Substitutions in an antibody Fv against LppO

A loop glutamine, ringed by all three heavy-chain CDRs of the starting antibody, was the most distinctive residue of this site on LppO, a putative lipoprotein of Mycobacterium tuberculosis. None of these binders was made or assayed; all structures and binding effects were predicted.

Target sequence: CSAHSGPGSPPSAPSAPAAATVMVEGHTHTISGVVECRTSPAVRTATPSESGTQTTRVNAHDDSASVTLSLSDSTPPDVNGFGISLKIGSVDYQMPYQPVQSPTQVEATRQGKSYTLTGTGHAVIPGQTGMRELPFGVHVTCP

Starting Fv: VH: QVQLVQSGAEVKKPGASVKVSCKAFGYTFTDYVIHWVRQAPGQGLEWVGWIYPKNGKTNYAQKFQGRVTMTRDTSISTAYMELSRLRSDDTAVYYCARDNRYFGYLGIWGQGTMVTVSS VL: DIQMTQSPSSVSASVGDRVTIACRASESISFFLNWYQQRPGKAPQLLIYAAKTLASGVPSRFSGSGSGTDFTLTINSLQPEDFATYYCQQYFFGLWTFGGGTKLEIK

Computed backbone of the complex, before any changes:
Amino acid sequence: CSAHSGPGSPPSAPSAPAAATVMVEGHTHTISGVVECRTSPAVRTATPSESGTQTTRVNAHDDSASVTLSLSDSTPPDVNGFGISLKIGSVDYQMPYQPVQSPTQVEATRQGKSYTLTGTGHAVIPGQTGMRELPFGVHVTCP
Amino acid sequence: QVQLVQSGAEVKKPGASVKVSCKAFGYTFTDYVIHWVRQAPGQGLEWVGWIYPKNGKTNYAQKFQGRVTMTRDTSISTAYMELSRLRSDDTAVYYCARDNRYFGYLGIWGQGTMVTVSS
Amino acid sequence: DIQMTQSPSSVSASVGDRVTIACRASESISFFLNWYQQRPGKAPQLLIYAAKTLASGVPSRFSGSGSGTDFTLTINSLQPEDFATYYCQQYFFGLWTFGGGTKLEIK
Repeated sequence: CSAHSGPGSPPSAPSAPAAATVMVEGHTHTISGVVECRTSPAVRTATPSESGTQTTRVNAHDDSASVTLSLSDSTPPDVNGFGISLKIGSVDYQMPYQPVQSPTQVEATRQGKSYTLTGTGHAVIPGQTGMRELPFGVHVTCP
Repeated sequence: QVQLVQSGAEVKKPGASVKVSCKAFGYTFTDYVIHWVRQAPGQGLEWVGWIYPKNGKTNYAQKFQGRVTMTRDTSISTAYMELSRLRSDDTAVYYCARDNRYFGYLGIWGQGTMVTVSS
Repeated sequence: DIQMTQSPSSVSASVGDRVTIACRASESISFFLNWYQQRPGKAPQLLIYAAKTLASGVPSRFSGSGSGTDFTLTINSLQPEDFATYYCQQYFFGLWTFGGGTKLEIK
């Protein structure tokens, strides 16, 4: 606690800078592009239906990766859906998620303006047959 | 072997209701979302909504809120779409289609049901 | 809601031509874009899912590209059986919608 408070008002911790990091199958990439976060009222009639009172949509991308998220204001956040692309050498993973009929579980947490998503998802590689269930992670800090 | 078979054509007057059925064969009916998509003569595809047979949850396009009801009977692997207060511009072929669980595509389509609304 | 704008609305082409059909989303949909072919009097059939992945049994003359908001379907070496209407469809972020369609007519 603040038994050792300094003079004047207590300092506020600075906000973390906006950033987005994606991992698929242990390969991690920090996206160099702008992180866009937009919050709007939740739409119950949307597809997928949005829970809570507000929805935050996150978009970030660069030449190697993209992340698109739809997250509720619940605690913990509900994940309404996401899409992850990640290029690792010549391999281009594409992993979607929507919770309505997916048998997998995705965990999300929020701390301040940061969201962390973890779990497994089903991915394809364009030009290859079949899907693979792969571990993934996303950490994003909104502006 | 996987297929969706729909009920036959319907002719209705404005103000009436229609209920179209979609029977599933060759797969576990409760594991996949069923979509309804319509197509007016000479026009494009229009999404109406979906139902998840496992729990009966539905989601409808805003245009159809308050007029469409989607239900299912898991004992006979059949989904239903009921559209009420019919108008002449509801004349269309109505398709049911099965969602892919992961990639949101409609890979299995019913044969379509023509619903004609005329005075 | 996410709006899908498909262009052109129709195109005339000859057998053997390369045809490109565009689909634009009103906001980013990542790779959540599928393509369908509908022949006259038939239900639609899936051609491409996840923007770029060919569905089983689809000839290699079909290809998809794009991500985010701008997507294309390309048919190389057009065949007579490719006479049909083509639809894009998105399924993410609160909207399940089809594009308006592109009718491909063989000269």

Binder residues carry HC or LC for heavy or light chain, and unprefixed residues belong to the target. Numbering is sequential along each chain, not by an antibody scheme.

Trial 1 was HC p.Phe103His + LC p.Tyr91Leu. The CDR-H3 phenylalanine had covered Pro96, Ala123, Val124 and Met131, and the tyrosine's backbone had hydrogen-bonded to Gln98. The predicted consequence for complex formation was a loss. Histidine kept only Pro96 and Met131, and leucine hardly reached Gln98. Either could have been responsible.

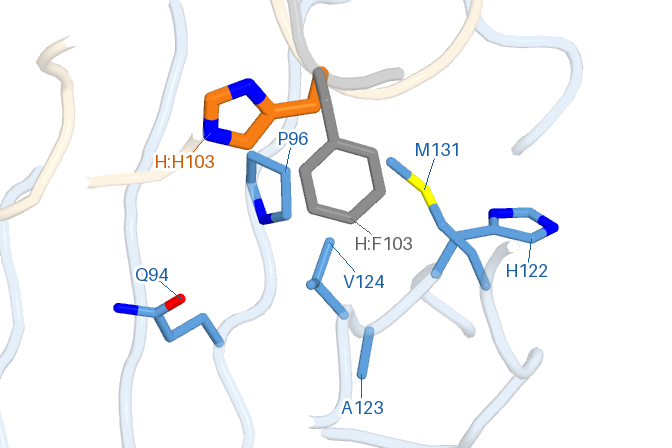
HC p.Phe103His near Pro96, Val124 and Met131, with the old side chain gray, the new one orange and target residues blue. Dashes in these pictures mark polar contacts in a single prediction; the text goes by what most predictions agree on, which may be fewer bonds.

Trial 2 made HC p.Phe103Leu alone, on that same nonpolar patch. Adding it was expected to weaken binding. Leucine held Pro96 and Val124 but not Ala123 or Met131, and HC Val33 and HC Tyr52 lost contacts with Gln101. The cost may have come partly from that wider loosening.

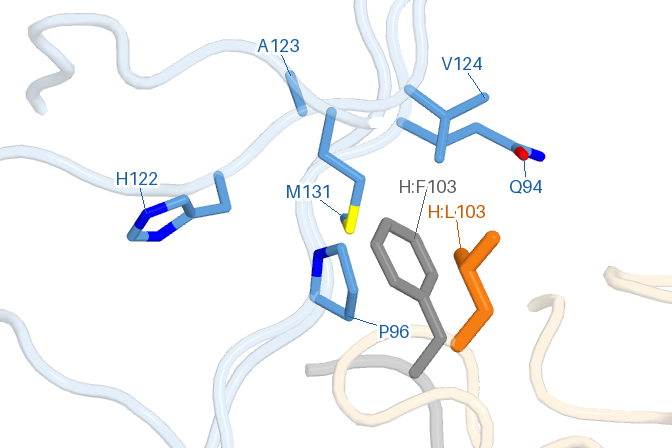
HC p.Phe103Leu beside Pro96, Ala123, Val124 and Met131.

Trial 3 combined HC p.Phe103Leu + LC p.Phe32Ala + LC p.Phe92Leu + LC p.Leu95Ser. LC Phe32 had rested on Phe82, Gly83 and Pro96, and LC Phe92 on Thr68, while LC Leu95 had no lasting partner. Judged against the starting design, predicted binding was about unchanged. Alanine lost contact, but LC Leu92 reached Phe82 and Gly83, possibly compensating, and HC Leu103 kept Met131.

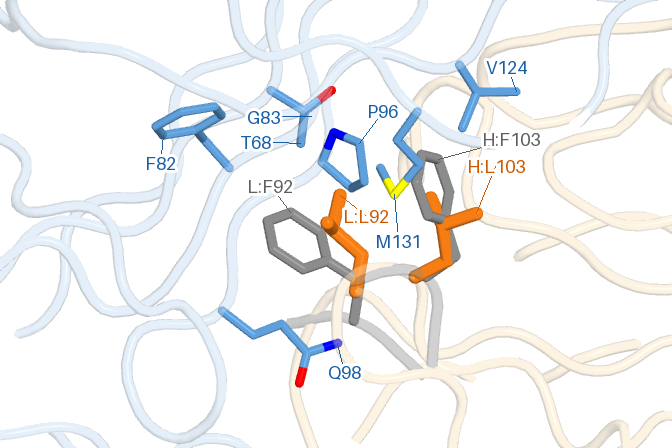
HC p.Phe103Leu + LC p.Phe92Leu with Thr68, Phe82, Pro96 and Val124.

Trial 4 was HC p.Asn59Leu + LC p.Phe93Ala. The asparagine had hydrogen-bonded to Thr47 and the Ala46 backbone, and the phenylalanine had spanned Arg57, Thr68, Leu69, Ser70 and Gly81. The computed binding call was a loss. Leucine lay against Thr47 and Pro48 without those bonds, and alanine touched only Asn80. Both changes plausibly contributed.

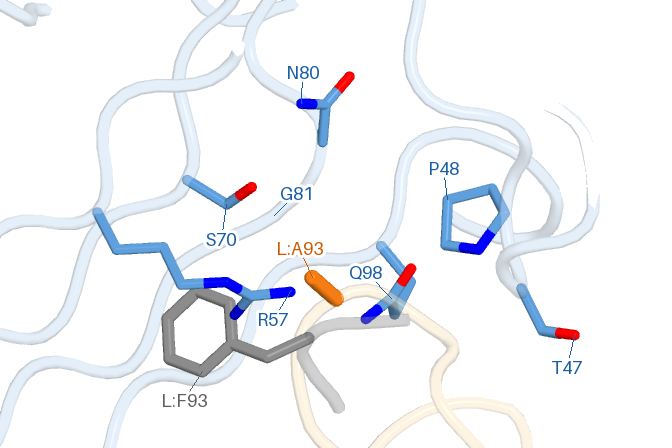
LC p.Phe93Ala near Arg57, Ser70, Asn80 and Gly81.

Trial 5 paired HC p.Val33Ala + LC p.Phe92Leu, at residues that had touched Gln101 and Thr68 respectively. This binder roughly matched the starting design in modelled binding. Alanine kept the hydrogen bond to Gln101, presumably because it came from the backbone, while leucine only grazed Arg57 and Thr68. No substitution had yet been kept.

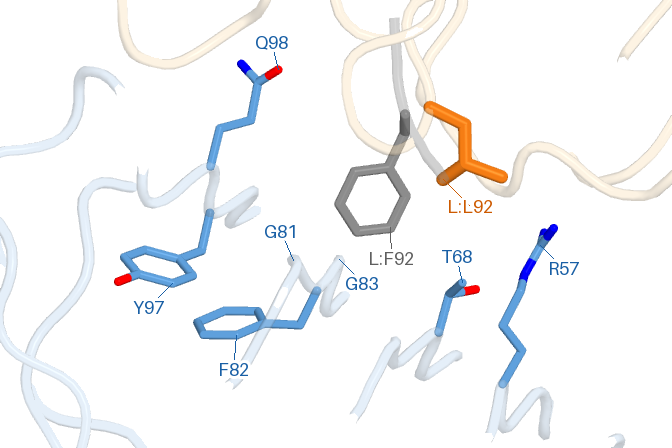
LC p.Phe92Leu near Arg57, Thr68 and Phe82.

Trial 6 introduced HC p.Gly104Tyr at a CDR-H3 glycine with no stable target contact. The predicted effect on complex formation was a gain, making this the best design so far. Tyrosine lay along Pro96, Tyr97 and Gln98 and hydrogen-bonded to the Gln98 backbone. It probably filled unused space, burying surface while satisfying a polar group.

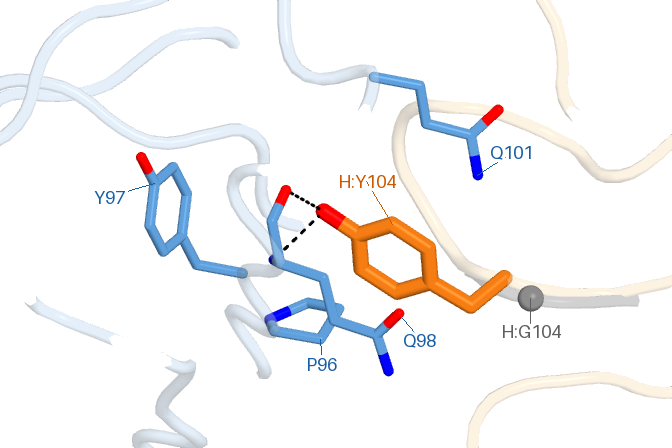
HC p.Gly104Tyr with Pro96, Tyr97, Gln98 and Gln101.

Trial 7 was LC p.Phe92Gln + LC p.Leu95Lys, where phenylalanine had touched Thr68 and leucine had brushed Thr47. Adding them was expected to make little difference to binding, and neither was kept. Glutamine made only glancing contacts. Lysine formed a backbone hydrogen bond with Thr47 but brought its positive charge near Arg57, effects that may have cancelled.

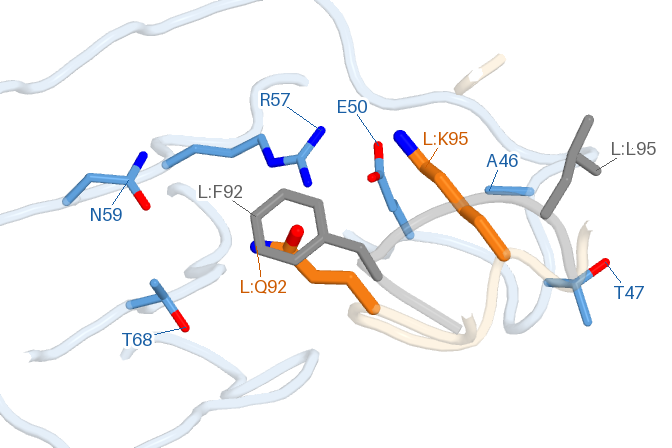
LC p.Phe92Gln + LC p.Leu95Lys near Thr47, Arg57 and Thr68.

Trial 8 combined HC p.Asp99Glu + HC p.Arg101Pro + HC p.Phe103Leu + LC p.Phe92Met. The aspartate and arginine had both hydrogen-bonded to Gln101, and the phenylalanines had met the Val124 patch and Thr68. Judged against the best design so far, predicted binding was greatly diminished. Both bonds disappeared, as did that from HC Val33, and leucine kept only Val124 and Met131. Disruption around Gln101 was a likely contributor.

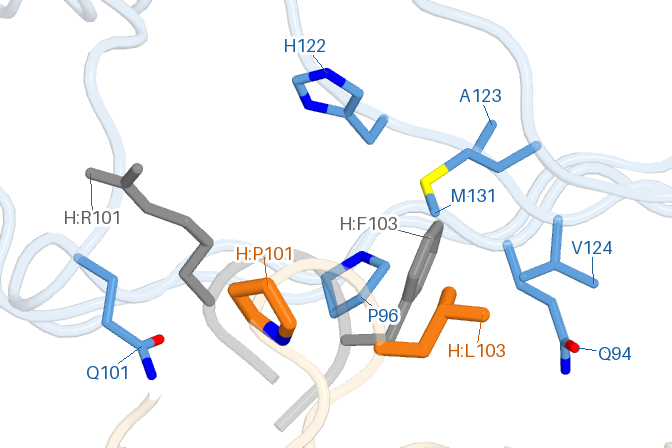
HC p.Arg101Pro + HC p.Phe103Leu with Gln101, Val124 and Met131.

Trial 9 made only HC p.Arg101Pro + HC p.Phe103Leu, at residues that had touched Gln101, Pro103 and the Val124 patch. The computed binding call was a loss. Proline met Gln101 without a hydrogen bond, HC Asp99 also let go of it, and leucine lost His122 and Ala123. Again the hold on the glutamine seemed to matter.

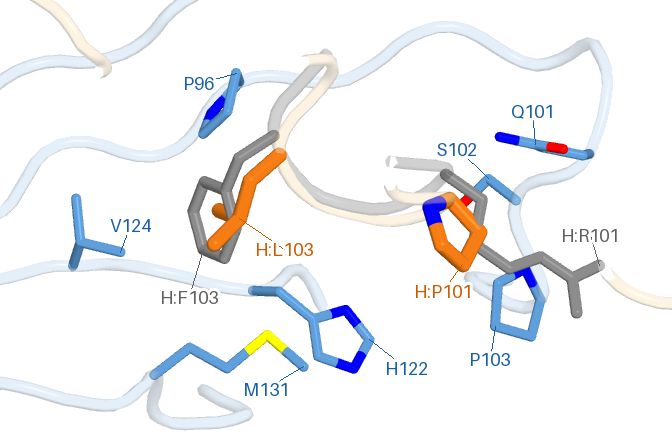
HC p.Arg101Pro + HC p.Phe103Leu with Gln101, Pro103, His122 and Val124.

Trial 10 was HC p.Asp99Ser + LC p.Lys52Ile + LC p.Gly94Ile + LC p.Trp96His. The aspartate had held Gln101, the lysine had touched Pro126, and the glycine and tryptophan had met Thr47. This binder fell far short of the best design so far in modelled binding. Serine still bonded to Gln101, but LC Ile94 traded a backbone hydrogen bond with Thr47 for packing, histidine lost contact, and LC Ile52 left Pro126. A poorer fit at Thr47 was one possible cause.

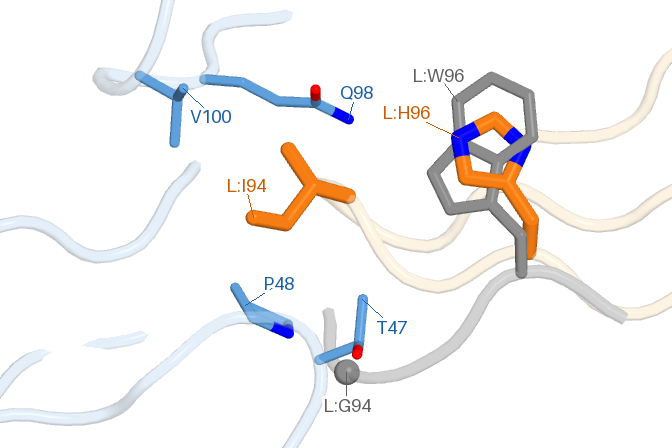
LC p.Gly94Ile + LC p.Trp96His near Thr47, Pro48 and Gln98, with the old binder overlaid on the new pose.

Trial 11 paired HC p.Asp31Thr + LC p.Tyr49Val. The aspartate had grazed Gln101, and the framework tyrosine had leaned on Val124. The predicted consequence for complex formation was a loss. Threonine remained peripheral, whereas valine no longer reached the target and HC Phe103 lost Met131, suggesting that thinner cover of the nonpolar patch hurt.

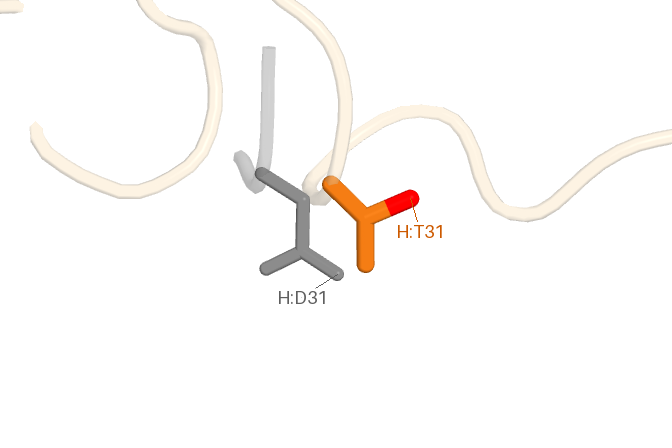
HC p.Asp31Thr, with no target residue close enough to draw.

Trial 12 made LC p.Phe31Trp, where the ring had bridged Gly83 to Ser85 and Gln94 to Pro96. Adding it was expected to leave binding much the same, and it was not kept. Tryptophan lost Ile84 and Ser85 but held the rest, so its extra bulk apparently bought nothing.

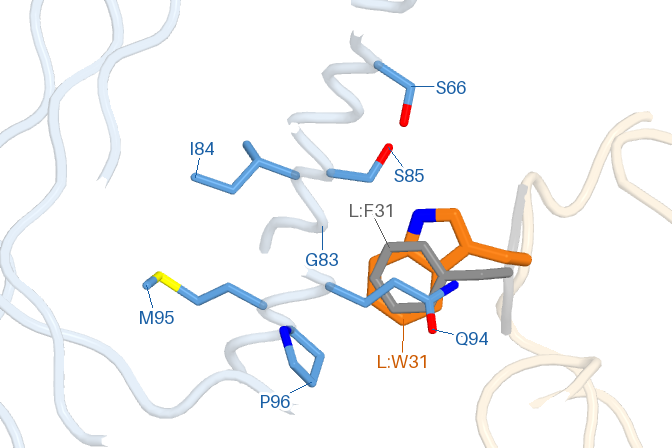
LC p.Phe31Trp with Gly83, Ile84, Ser85, Gln94 and Pro96.

Trial 13 combined HC p.Tyr32His + HC p.Asp99Glu + HC p.Phe103Leu + LC p.Phe32Ala. In order, the old residues had grazed Gln101, bonded to it, covered the Val124 patch, and touched Gly83 and Pro96. Judged against the best design so far, predicted binding was diminished. Histidine and glutamate preserved their contacts, but leucine covered less, alanine touched nothing, and HC Arg101 lost its packing. Reduced burial was a plausible cause.

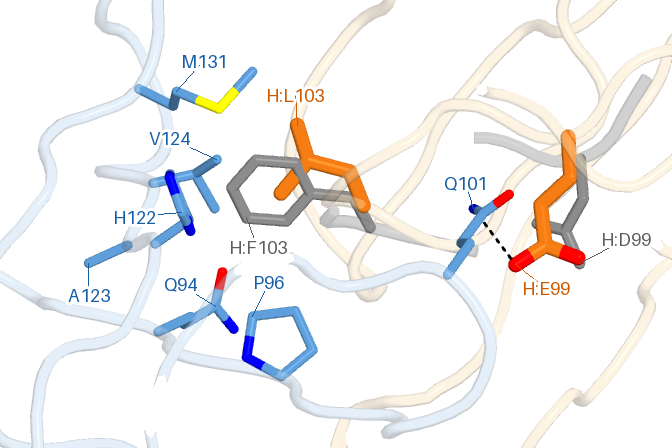
HC p.Asp99Glu + HC p.Phe103Leu near Pro96, Gln101 and Val124.

Trial 14 isolated HC p.Arg101Pro, replacing a side chain that had bonded to the Gln101 backbone and touched Pro103. The computed binding call was a loss. Proline still lay against Gln101 but lost both interactions, probably because it is short and cannot donate a hydrogen bond.

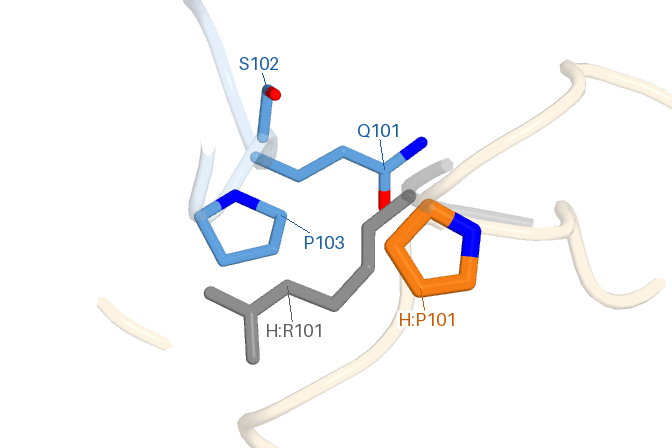
HC p.Arg101Pro beside Gln101, Ser102 and Pro103.

Trial 15 was HC p.Phe103Leu + LC p.Ser30Asn. The phenylalanine had covered the Val124 patch, and the serine had scarcely reached Ser66 and Thr68. This binder slightly outperformed the best design so far in modelled binding, and both substitutions were carried forward. Leucine gave up His122 and Ala123, while the longer asparagine hydrogen-bonded to Ser66 and Thr68. Since leucine alone had been unfavorable in an earlier background, those bonds may have outweighed its cost.

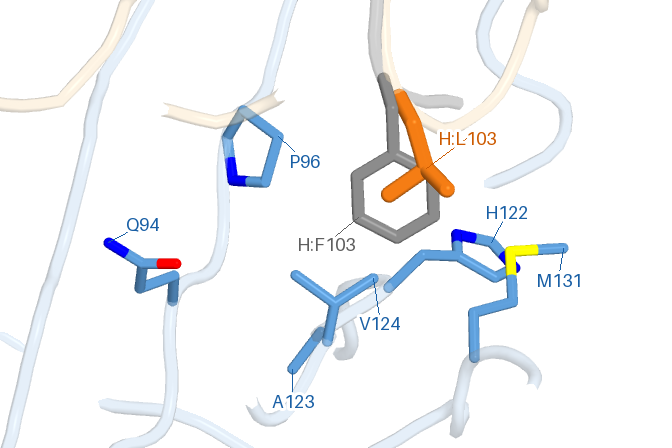
HC p.Phe103Leu with Pro96, His122, Val124 and Met131.

Trial 16 paired HC p.Tyr102Gly + HC p.Tyr104Gly. The first ring had touched Pro103, His122 and Met131, and the second Pro96 to Gln98. The predicted effect on complex formation was a large loss. Only a new backbone bond from HC Gly102 to Gln101 replaced them. Lost packing, and perhaps a more flexible loop, likely explained it.

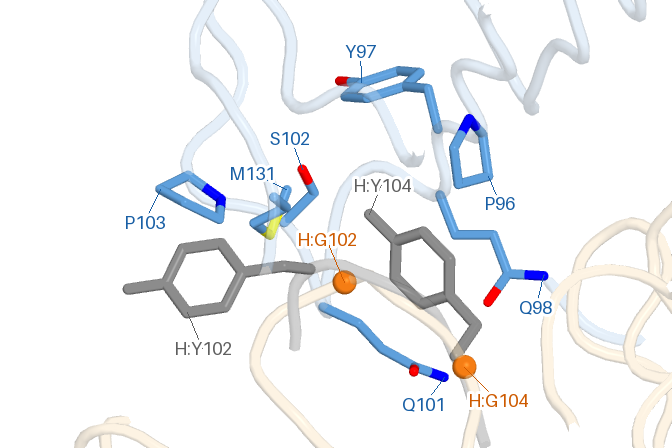
HC p.Tyr102Gly + HC p.Tyr104Gly near Pro96, Gln98, Pro103 and Met131.

Trial 17 combined LC p.Phe32Leu + LC p.Phe92Gln + LC p.Leu95Lys + LC p.Trp96Tyr. LC Phe32 had touched Phe82, Gly83 and Pro96, LC Phe92 had touched Arg57 and Thr68, and the other two had no stable contact. Adding these was expected to tighten binding, and all were kept. Glutamine hydrogen-bonded to Thr68, which LC Asn30 stopped doing, tyrosine bonded to Gln98, and leucine retained Gly83 and Pro96. The new polar pairs may have helped, though no substitution was isolated.

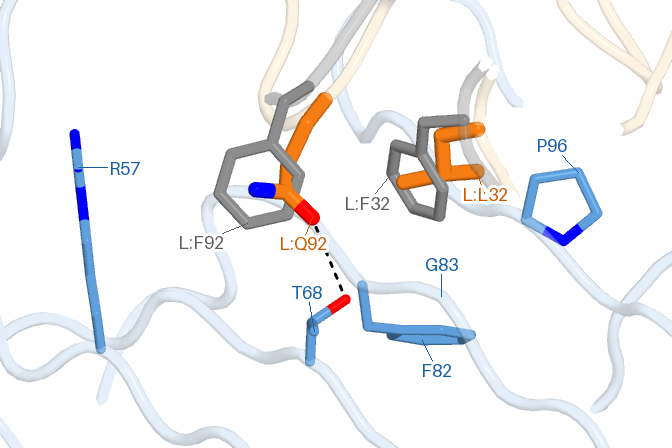
LC p.Phe32Leu + LC p.Phe92Gln with Arg57, Thr68, Gly83 and Pro96.

Trial 18 was HC p.Asn59Ile + HC p.Leu103Trp + LC p.Tyr49Trp + LC p.Phe93Leu. The asparagine had brushed Thr47 and Pro48, the leucine and tyrosine had shared Val124, and the phenylalanine had spanned the strands around Leu69. Judged against the best design so far, predicted binding was greatly diminished. HC Trp103 touched more of its patch, but LC Leu93 lost Thr68 and Leu69, and HC Val33 and HC Arg101 lost their bonds to Gln101. The added bulk may have shifted the binder.

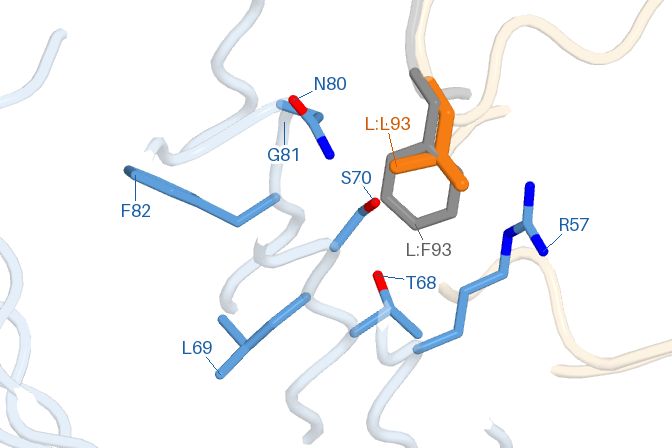
LC p.Phe93Leu near Arg57, Thr68, Leu69 and Ser70.

Trial 19 paired LC p.Asn30Ser + LC p.Lys95Ser. The asparagine had bonded to Ser66 and the Gly83 backbone, and the lysine had no lasting partner. This binder about matched the best design so far in modelled binding and was not kept. LC Ser30 preserved the Ser66 bond and HC Asn59 gained one to Thr47, perhaps offsetting the loss at Gly83.

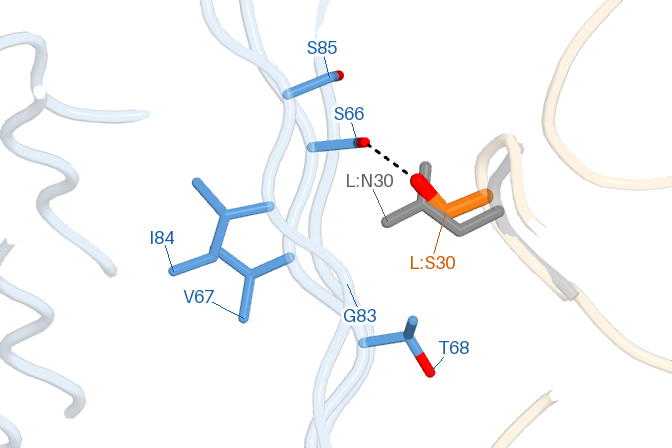
LC p.Asn30Ser beside Ser66, Thr68 and Gly83.

The overall best was the design from trial 17, carrying HC p.Phe103Leu + HC p.Gly104Tyr + LC p.Ser30Asn + LC p.Phe32Leu + LC p.Phe92Gln + LC p.Leu95Lys + LC p.Trp96Tyr. It was predicted to bind far better than the start, with a confidently modelled interface.

Final Fv: VH: QVQLVQSGAEVKKPGASVKVSCKAFGYTFTDYVIHWVRQAPGQGLEWVGWIYPKNGKTNYAQKFQGRVTMTRDTSISTAYMELSRLRSDDTAVYYCARDNRYLYYLGIWGQGTMVTVSS VL: DIQMTQSPSSVSASVGDRVTIACRASESINFLLNWYQQRPGKAPQLLIYAAKTLASGVPSRFSGSGSGTDFTLTINSLQPEDFATYYCQQYQFGKYTFGGGTKLEIK

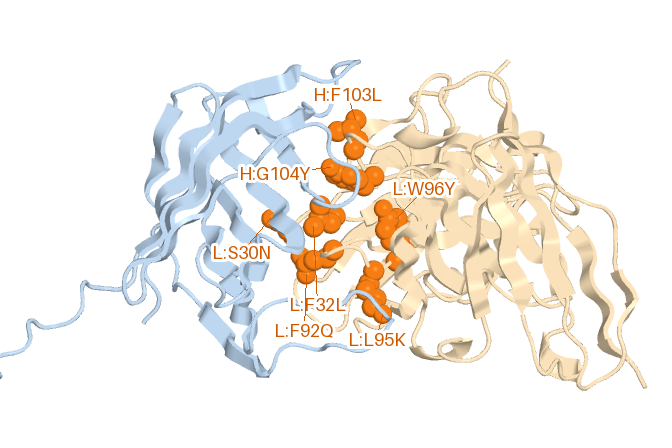
The whole final complex, with the target pale blue, the binder pale orange and side chains that differ from the start as orange spheres.

The predictions favored a binder that held Gln101 with hydrogen bonds from HC Asp99, HC Arg101 and the backbone of HC residue 33, and laid tyrosines at HC 102 and HC 104 on the neighboring surface. HC Tyr104, along Pro96 to Gln98, gave the only gain traced to a single substitution. The Val124 and Met131 patch suited phenylalanine at HC 103, or leucine in some combinations, with LC Tyr49 alongside. On the strands, the best design retained aromatic LC Phe31 and LC Phe93, and offered Ser66 and Thr68 the amides of LC Asn30 and LC Gln92. It also paired LC Tyr96 with Gln98 and had salt bridges from LC Glu27 to Arg38 and Arg57 and from LC Lys52 to Asp92, none tested in isolation.

LC 92 and LC 95 tolerated varied side chains. The predictions disfavored proline at HC 101, and combinations that stripped the CDR-H3 tyrosines, shrank LC Phe93 or LC Tyr49, or replaced LC Gly94 with a bulky residue. No design given an added tryptophan improved in predicted binding.